A tryptophan on a target helix presents its broad indole ring to the binder, with acidic residues to one side and a stretch of nonpolar and basic residues to the other. The target is a DUF4298 domain-containing protein from Ornithobacterium rhinotracheale, and the design is a 77-residue minibinder that meets it with two helices.

Target sequence: MKEISLKEAEKRMEACEEDLKVLQDFNQAMDRIAKNIALLDEYYGNQYLKDVQNPANKDVYSAVLSEDGIWNLLAEIHWEKIDILKKIVKDLR

Starting binder: NNSSSVKNLSREEKERLFEILAAIIRNTSEPLVRQFLTVLGAAGGEPAAKGRRQAREVRARAEQAVEEVREILFGPD

Structure prediction before any mutation:
Amino acid sequence: MKEISLKEAEKRMEACEEDLKVLQDFNQAMDRIAKNIALLDEYYGNQYLKDVQNPANKDVYSAVLSEDGIWNLLAEIHWEKIDILKKIVKDLR
Amino acid sequence: NNSSSVKNLSREEKERLFEILAAIIRNTSEPLVRQFLTVLGAAGGEPAAKGRRQAREVRARAEQAVEEVREILFGPD
Repeated sequence: MKEISLKEAEKRMEACEEDLKVLQDFNQAMDRIAKNIALLDEYYGNQYLKDVQNPANKDVYSAVLSEDGIWNLLAEIHWEKIDILKKIVKDLR
Repeated sequence: NNSSSVKNLSREEKERLFEILAAIIRNTSEPLVRQFLTVLGAAGGEPAAKGRRQAREVRARAEQAVEEVREILFGPD
């Protein structure tokens, strides 16, 4: 087996310390992300159809009023979360 | 993963993990299906038909993800 220098070991440790910070920031962001998703989902379920059908919004240009805007975003976030789950599982197996 | 790890799960542990992960994938995908069907179904017509098609796609992709997890846990390597 090839030995490494102490300096190389220090570089590897520093990289993992940086990666730990990334993981900690991600954990903190997950609560915010869940709250944001819940708020957008609440709008979509309770108000979106009324707004799309409201004549006052006939000439309003907004991604929120588009046919697929909210749905695509919510689905994309969901599949990104599933992709993250698969990466974690691969690391564990 | 080519690095040394704690990847010495028994077959029983892999089976339990798979059951949990499959349930998570399925249960978290169904609210998307239900919301899309509910909102677009209320619009009727072509939007409702599109909603049904997209709901089938979400379910199919969820089952694909479940199969990918199975392959990760029980496949070669």

All structures and binding effects here are computed predictions, not measurements. Each variant is made from, and compared with, the incumbent, the best design so far.

## Variant 1

What do Ile72Ala and Asp77Ser do to the binder?

Prediction: The variant scores below the incumbent. Binder Ile72 lies against target Lys86, Val89, Lys90 and Arg93, while Asp77 only grazes Arg93. The altered binder cannot be placed reliably. Lost packing at position 72 is a plausible cause, though the changes are not separated.

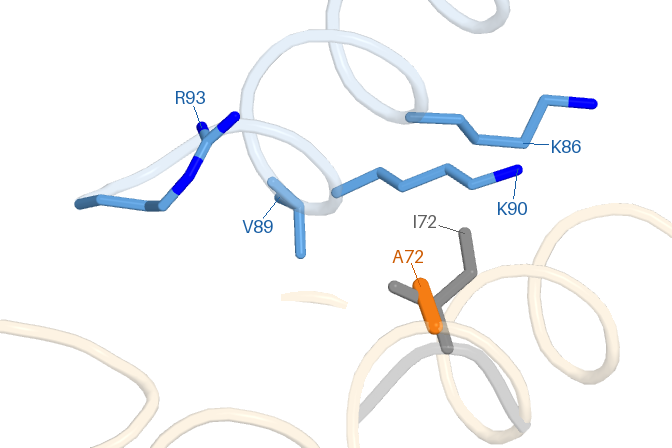
Ile72Ala, with the old side chain gray, the new one orange, and target Lys86, Val89, Lys90 and Arg93 blue. Each close-up shows one of several predicted models, with close polar atoms joined by dashes; the description keeps to bonds found in a majority of the models.

## Variant 2

How do Gln35Ser and Gly75Trp fare?

Prediction: They score about level with the incumbent. Serine gives up glutamine's hydrogen bonds to target Asp41 and its packing against Tyr44, suggesting that these are dispensable. Binder position 75 merely brushes target Arg93 with either residue.

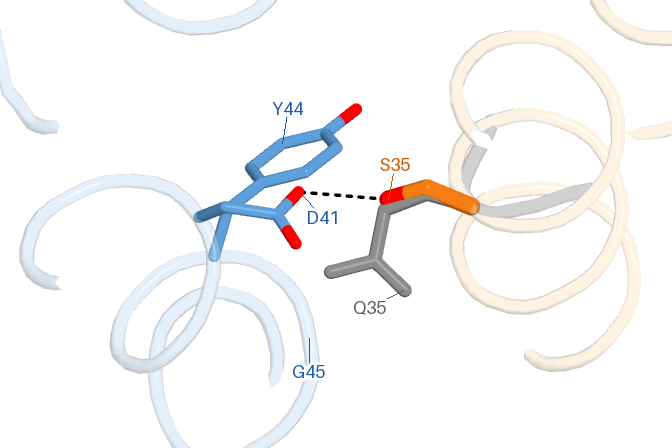
Gln35Ser beside target Asp41, Tyr44 and Gly45.

## Variant 3

Does Lys7Ser, in a binder loop, matter?

Prediction: The score hardly moves. Lysine rests against target Arg93 and serine scarcely reaches it, so this contact appears to contribute little.

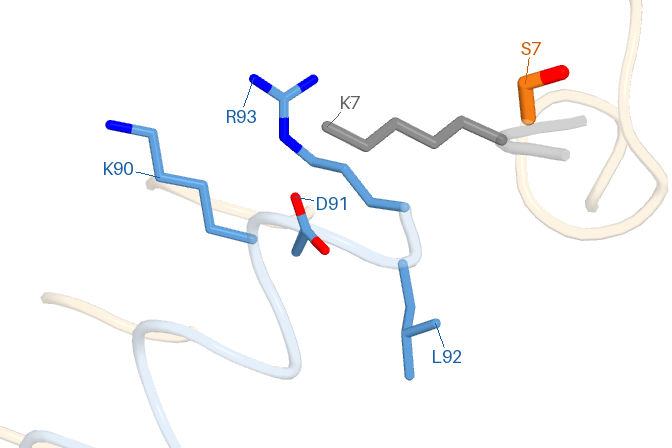
Lys7Ser near target Leu92 and Arg93.

## Variant 4

What follows from Val69Phe in the binder's second helix?

Prediction: The variant roughly ties the incumbent. Valine skims target Lys86, whereas phenylalanine covers Leu85, Lys86 and Val89. More contact need not mean better predicted binding.

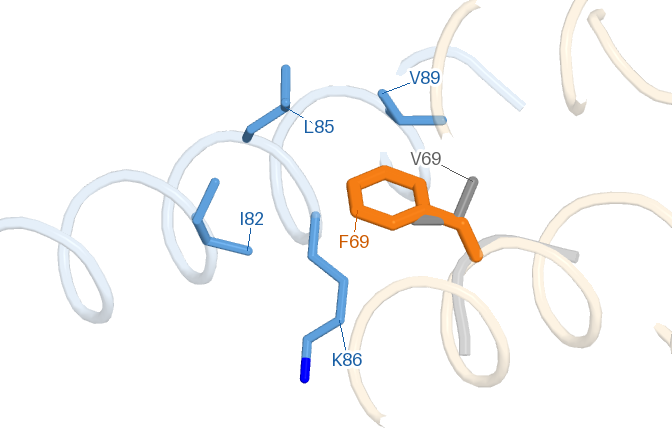
Val69Phe with target Ile82, Leu85, Lys86 and Val89.

## Variant 5

What about Ile25Trp and Val58Ile, one on each binder helix?

Prediction: Together they score below the incumbent. Binder Ile25 lightly touches target Ile82 and Leu85, and Val58 sits against target Trp71 and Trp79. Both replacements are larger and might crowd the interface, but there is no dependable model of the new complex to check.

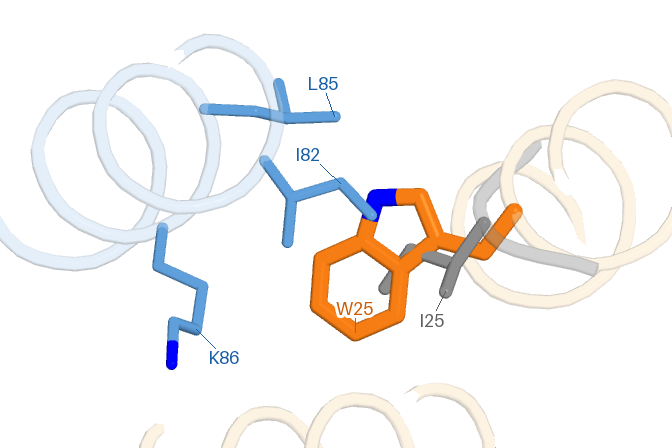
Ile25Trp beside target Ile82, Leu85 and Lys86.

## Variant 6

How does the binder respond to Leu73Trp?

Prediction: It scores much as before. Tryptophan keeps leucine's contact with target Val89 and adds Arg93, while binder Leu21 loses its packing against target Leu85. Gain and loss may cancel.

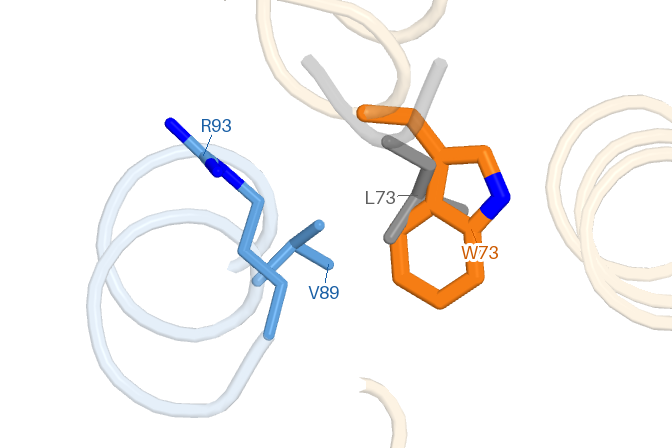
Leu73Trp with target Val89 and Arg93.

## Variant 7

Where do Ile24Val and Leu32Glu, in the first helix, leave the design?

Prediction: It scores below the incumbent. Binder Ile24 only skirts target Leu85, but Leu32 nestles among target Trp71, Leu74 and His78. No trustworthy arrangement emerges for the variant. Burying a carboxylate is generally costly, making Leu32Glu the likelier cause.

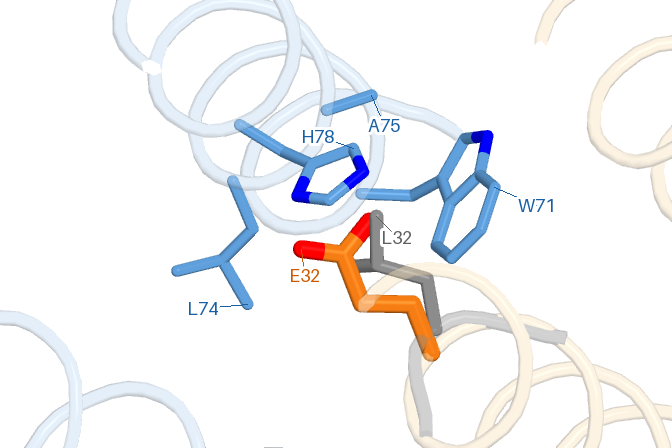
Leu32Glu among target Trp71, Leu74, Ala75 and His78.

## Variant 8

What does Ile72Val do on its own?

Prediction: The score is essentially unchanged, and the starting design remains the incumbent. Valine stops packing against target Lys86 and Arg93 but retains Val89, Lys90 and the hydrogen bond from its backbone to Arg93. A smaller branched side chain seems sufficient.

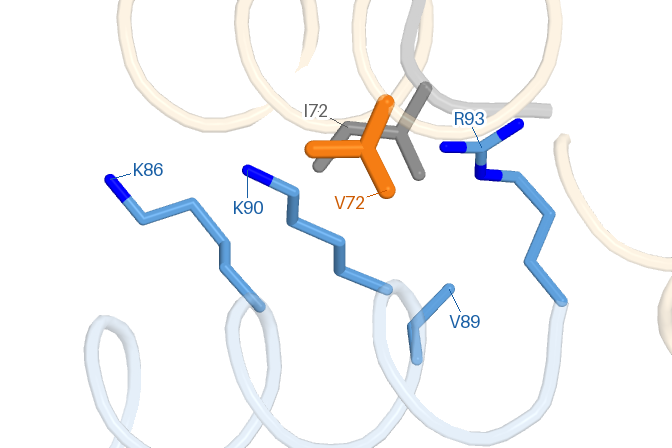
Ile72Val with target Lys86, Val89, Lys90 and Arg93.

## Variant 9

What happens with Phe36Arg in the first helix?

Prediction: This variant scores far above the incumbent and replaces it. Phenylalanine lies against target Tyr44 and Trp71. Arginine keeps the Trp71 contact, forms a salt bridge with target Asp68 and hydrogen-bonds to the backbone of Glu67. Binder Leu40 also settles against Glu67, and the backbone of binder Leu32 bonds to Trp71. Arginine probably suits this spot because its long stem can pack on the ring while its positive tip reaches the acidic patch.

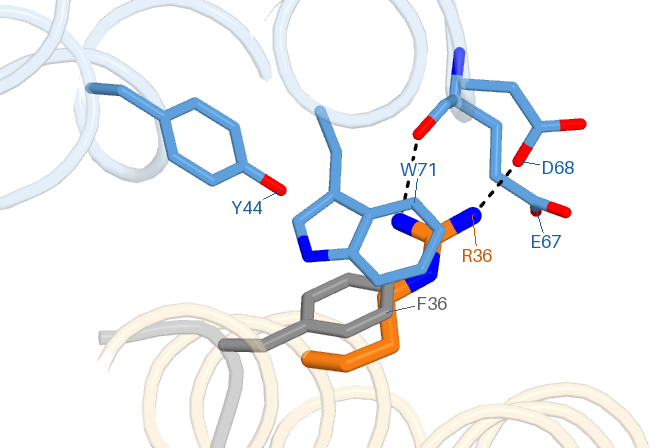
Phe36Arg among target Tyr44, Glu67, Asp68 and Trp71.

## Variant 10

How do Leu21Met and Arg61Tyr compare?

Prediction: The pair scores below the incumbent. Binder position 21 still meets target Leu85 and Val89, and position 61 still rests on target Trp79. The contacts do not explain the drop.

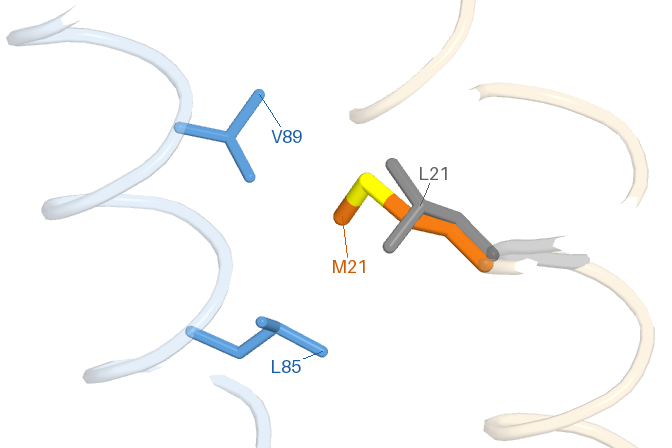
Leu21Met beside target Leu85 and Val89.

## Variant 11

What comes of Leu21Ser with Thr38Arg?

Prediction: The variant scores above the incumbent, and both changes are kept. Serine surrenders most of leucine's contact with target Leu85 and Val89. Thr38 has no stable partner, whereas arginine hydrogen-bonds to the backbone of target Tyr44 and Gly45. Binder Leu9, Ile25 and Val39 also gain packing. Arginine's reach may account for the rise, though neither change is tested alone.

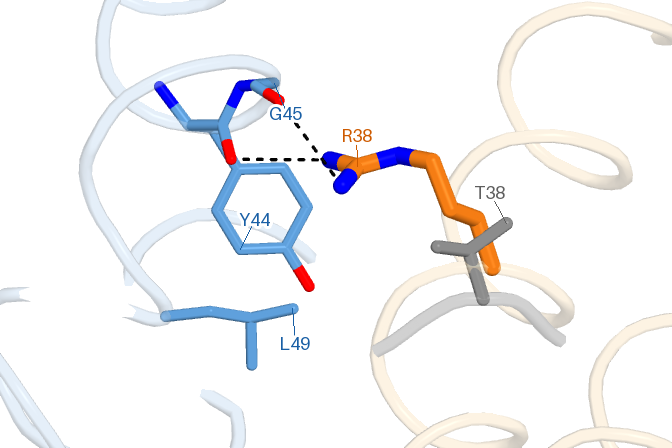
Thr38Arg with target Tyr44, Gly45 and Leu49.

## Variant 12

What is the effect of Leu32Ser and Arg61Val?

Prediction: The design scores far below the incumbent. Binder Leu32 fits against target Trp71, Leu74, Ala75 and His78; serine retains only the Trp71 packing and loses the backbone hydrogen bond. Valine, like Arg61, touches target Trp79. An underfilled pocket at 32 is a reasonable inference, but both variants that replace Arg61 decline, so that change may also count.

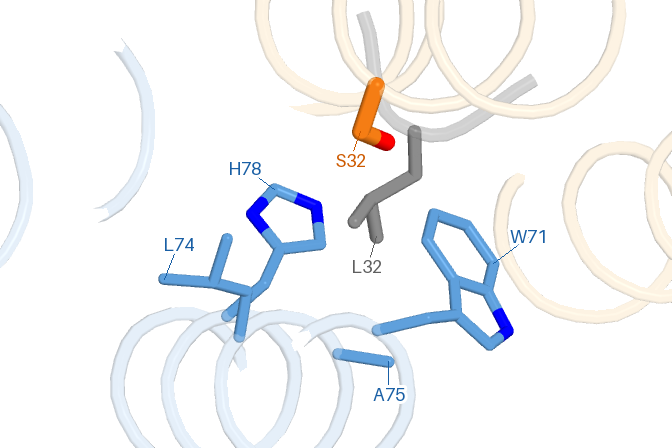
Leu32Ser among target Trp71, Leu74, Ala75 and His78.

## Variant 13

Does the loop change Asn8Gly make a difference?

Prediction: Variant and incumbent score about alike. Asparagine hydrogen-bonds to the backbone of target Arg93, while glycine only brushes Leu92 and Arg93. Bonds at the target's chain end may be too mobile or exposed to add much.

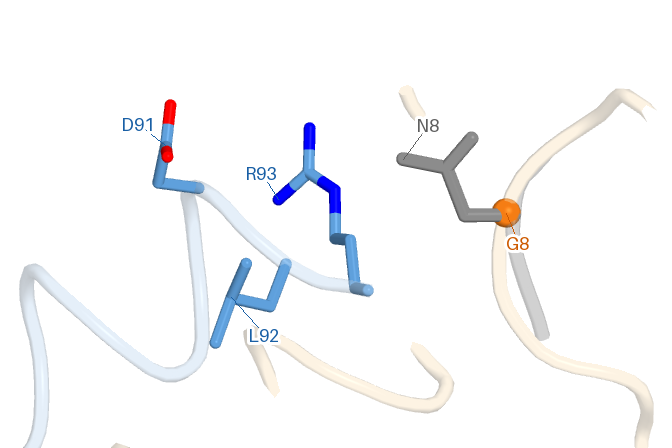
Asn8Gly near target Asp91, Leu92 and Arg93.

## Variant 14

How do Ile25Asn and Arg38Lys turn out?

Prediction: They score far below the incumbent. Binder Ile25 packs against target Ile82 and Leu85, but polar asparagine keeps only Ile82. Lysine preserves arginine's bond to the backbone of target Gly45 and loses that to Tyr44. The bond from binder Ser29 to target His78 also disappears. Either change, or both, could be responsible.

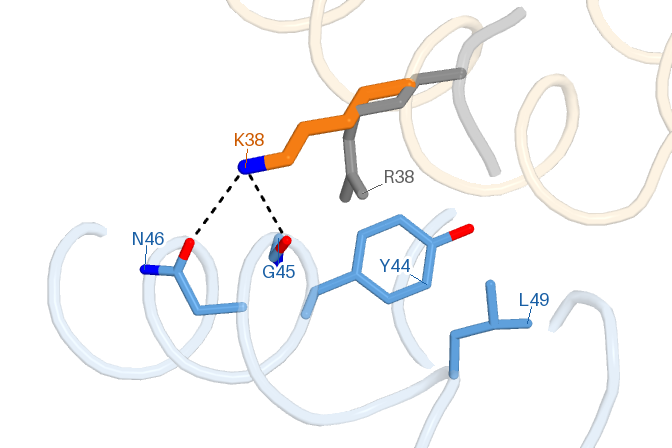
Arg38Lys with target Tyr44, Gly45, Asn46 and Leu49.

## Variant 15

Where do Gln35Ile and Ala43Leu take the design?

Prediction: It scores above the incumbent and takes its place. Isoleucine keeps glutamine's contact with target Tyr44 and adds Gly45. Leucine reaches target Leu49 and Gln53, where alanine makes no lasting contact. The added nonpolar packing seems to outweigh lost hydrogen bonds, including that from binder Arg38 to target Tyr44, though the credit cannot be divided.

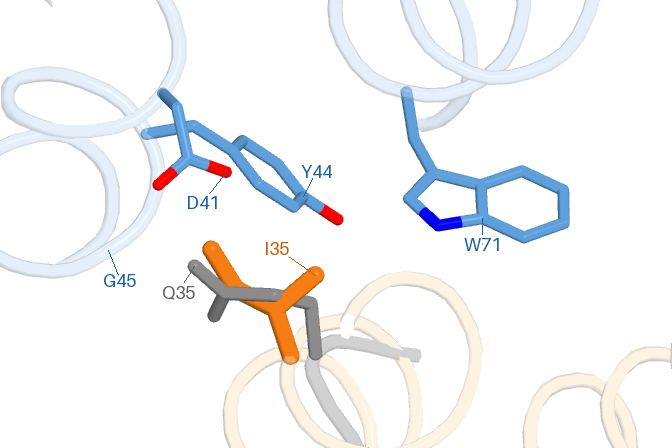
Gln35Ile beside target Asp41, Tyr44, Gly45 and Trp71.

## Variant 16

What do Glu68Gln and Ile72Trp do in the second helix?

Prediction: This combination scores below the incumbent. Binder Glu68's salt bridge with target Lys86 becomes a hydrogen bond. Trp72 keeps target Lys86 and Lys90 and bonds through its backbone to Arg93, but leaves Val89. Losing the charge pair, the valine contact or both may explain the result.

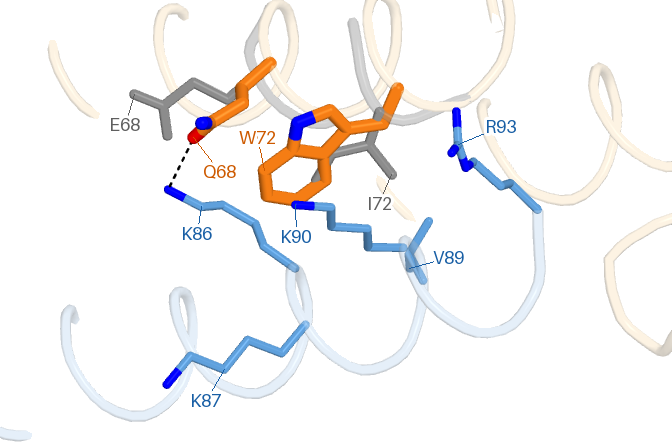
Ile72Trp and Glu68Gln with target Lys86, Val89, Lys90 and Arg93.

## What the predictions favor

The best design is variant 15, which scores far above the start and has a confidently predicted interface. It carries Leu21Ser, Gln35Ile, Phe36Arg, Thr38Arg and Ala43Leu.

Final binder: NNSSSVKNLSREEKERLFEISAAIIRNTSEPLVRIRLRVLGALGGEPAAKGRRQAREVRARAEQAVEEVREILFGPD

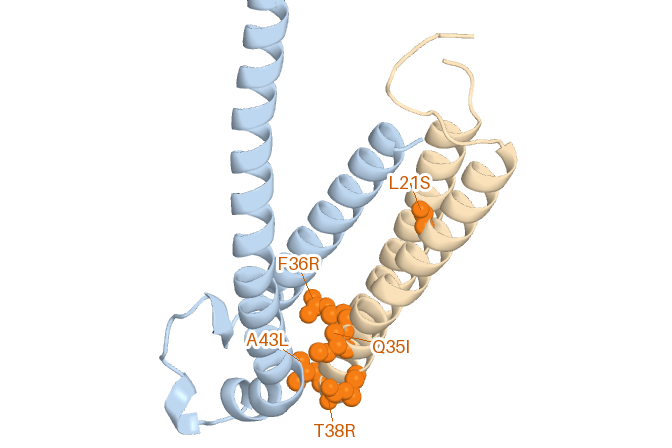
The final complex, with the target pale blue, the binder pale orange and side chains that differ from the start as orange spheres.

The clearest predicted preference is for arginine at binder position 36, linking target Trp71 to Glu67 and Asp68. Paired changes give less certain support to leucine at 32 in the pocket beside Trp71, isoleucine at 25 against target Ile82 and Leu85, arginine at 38 reaching the target backbone, and aliphatic side chains at 35 and 43.

On the binder's second helix, the predictions favor keeping Arg61 on target Trp79, Glu68 opposite target Lys86, and isoleucine or valine at 72. They lean against charged or small polar residues at 32, tryptophan or asparagine at 25, and alanine or tryptophan at 72, each tried alongside another change. Extra bulk at 69 or 73 and loop contacts with target Arg93 offer little predicted benefit.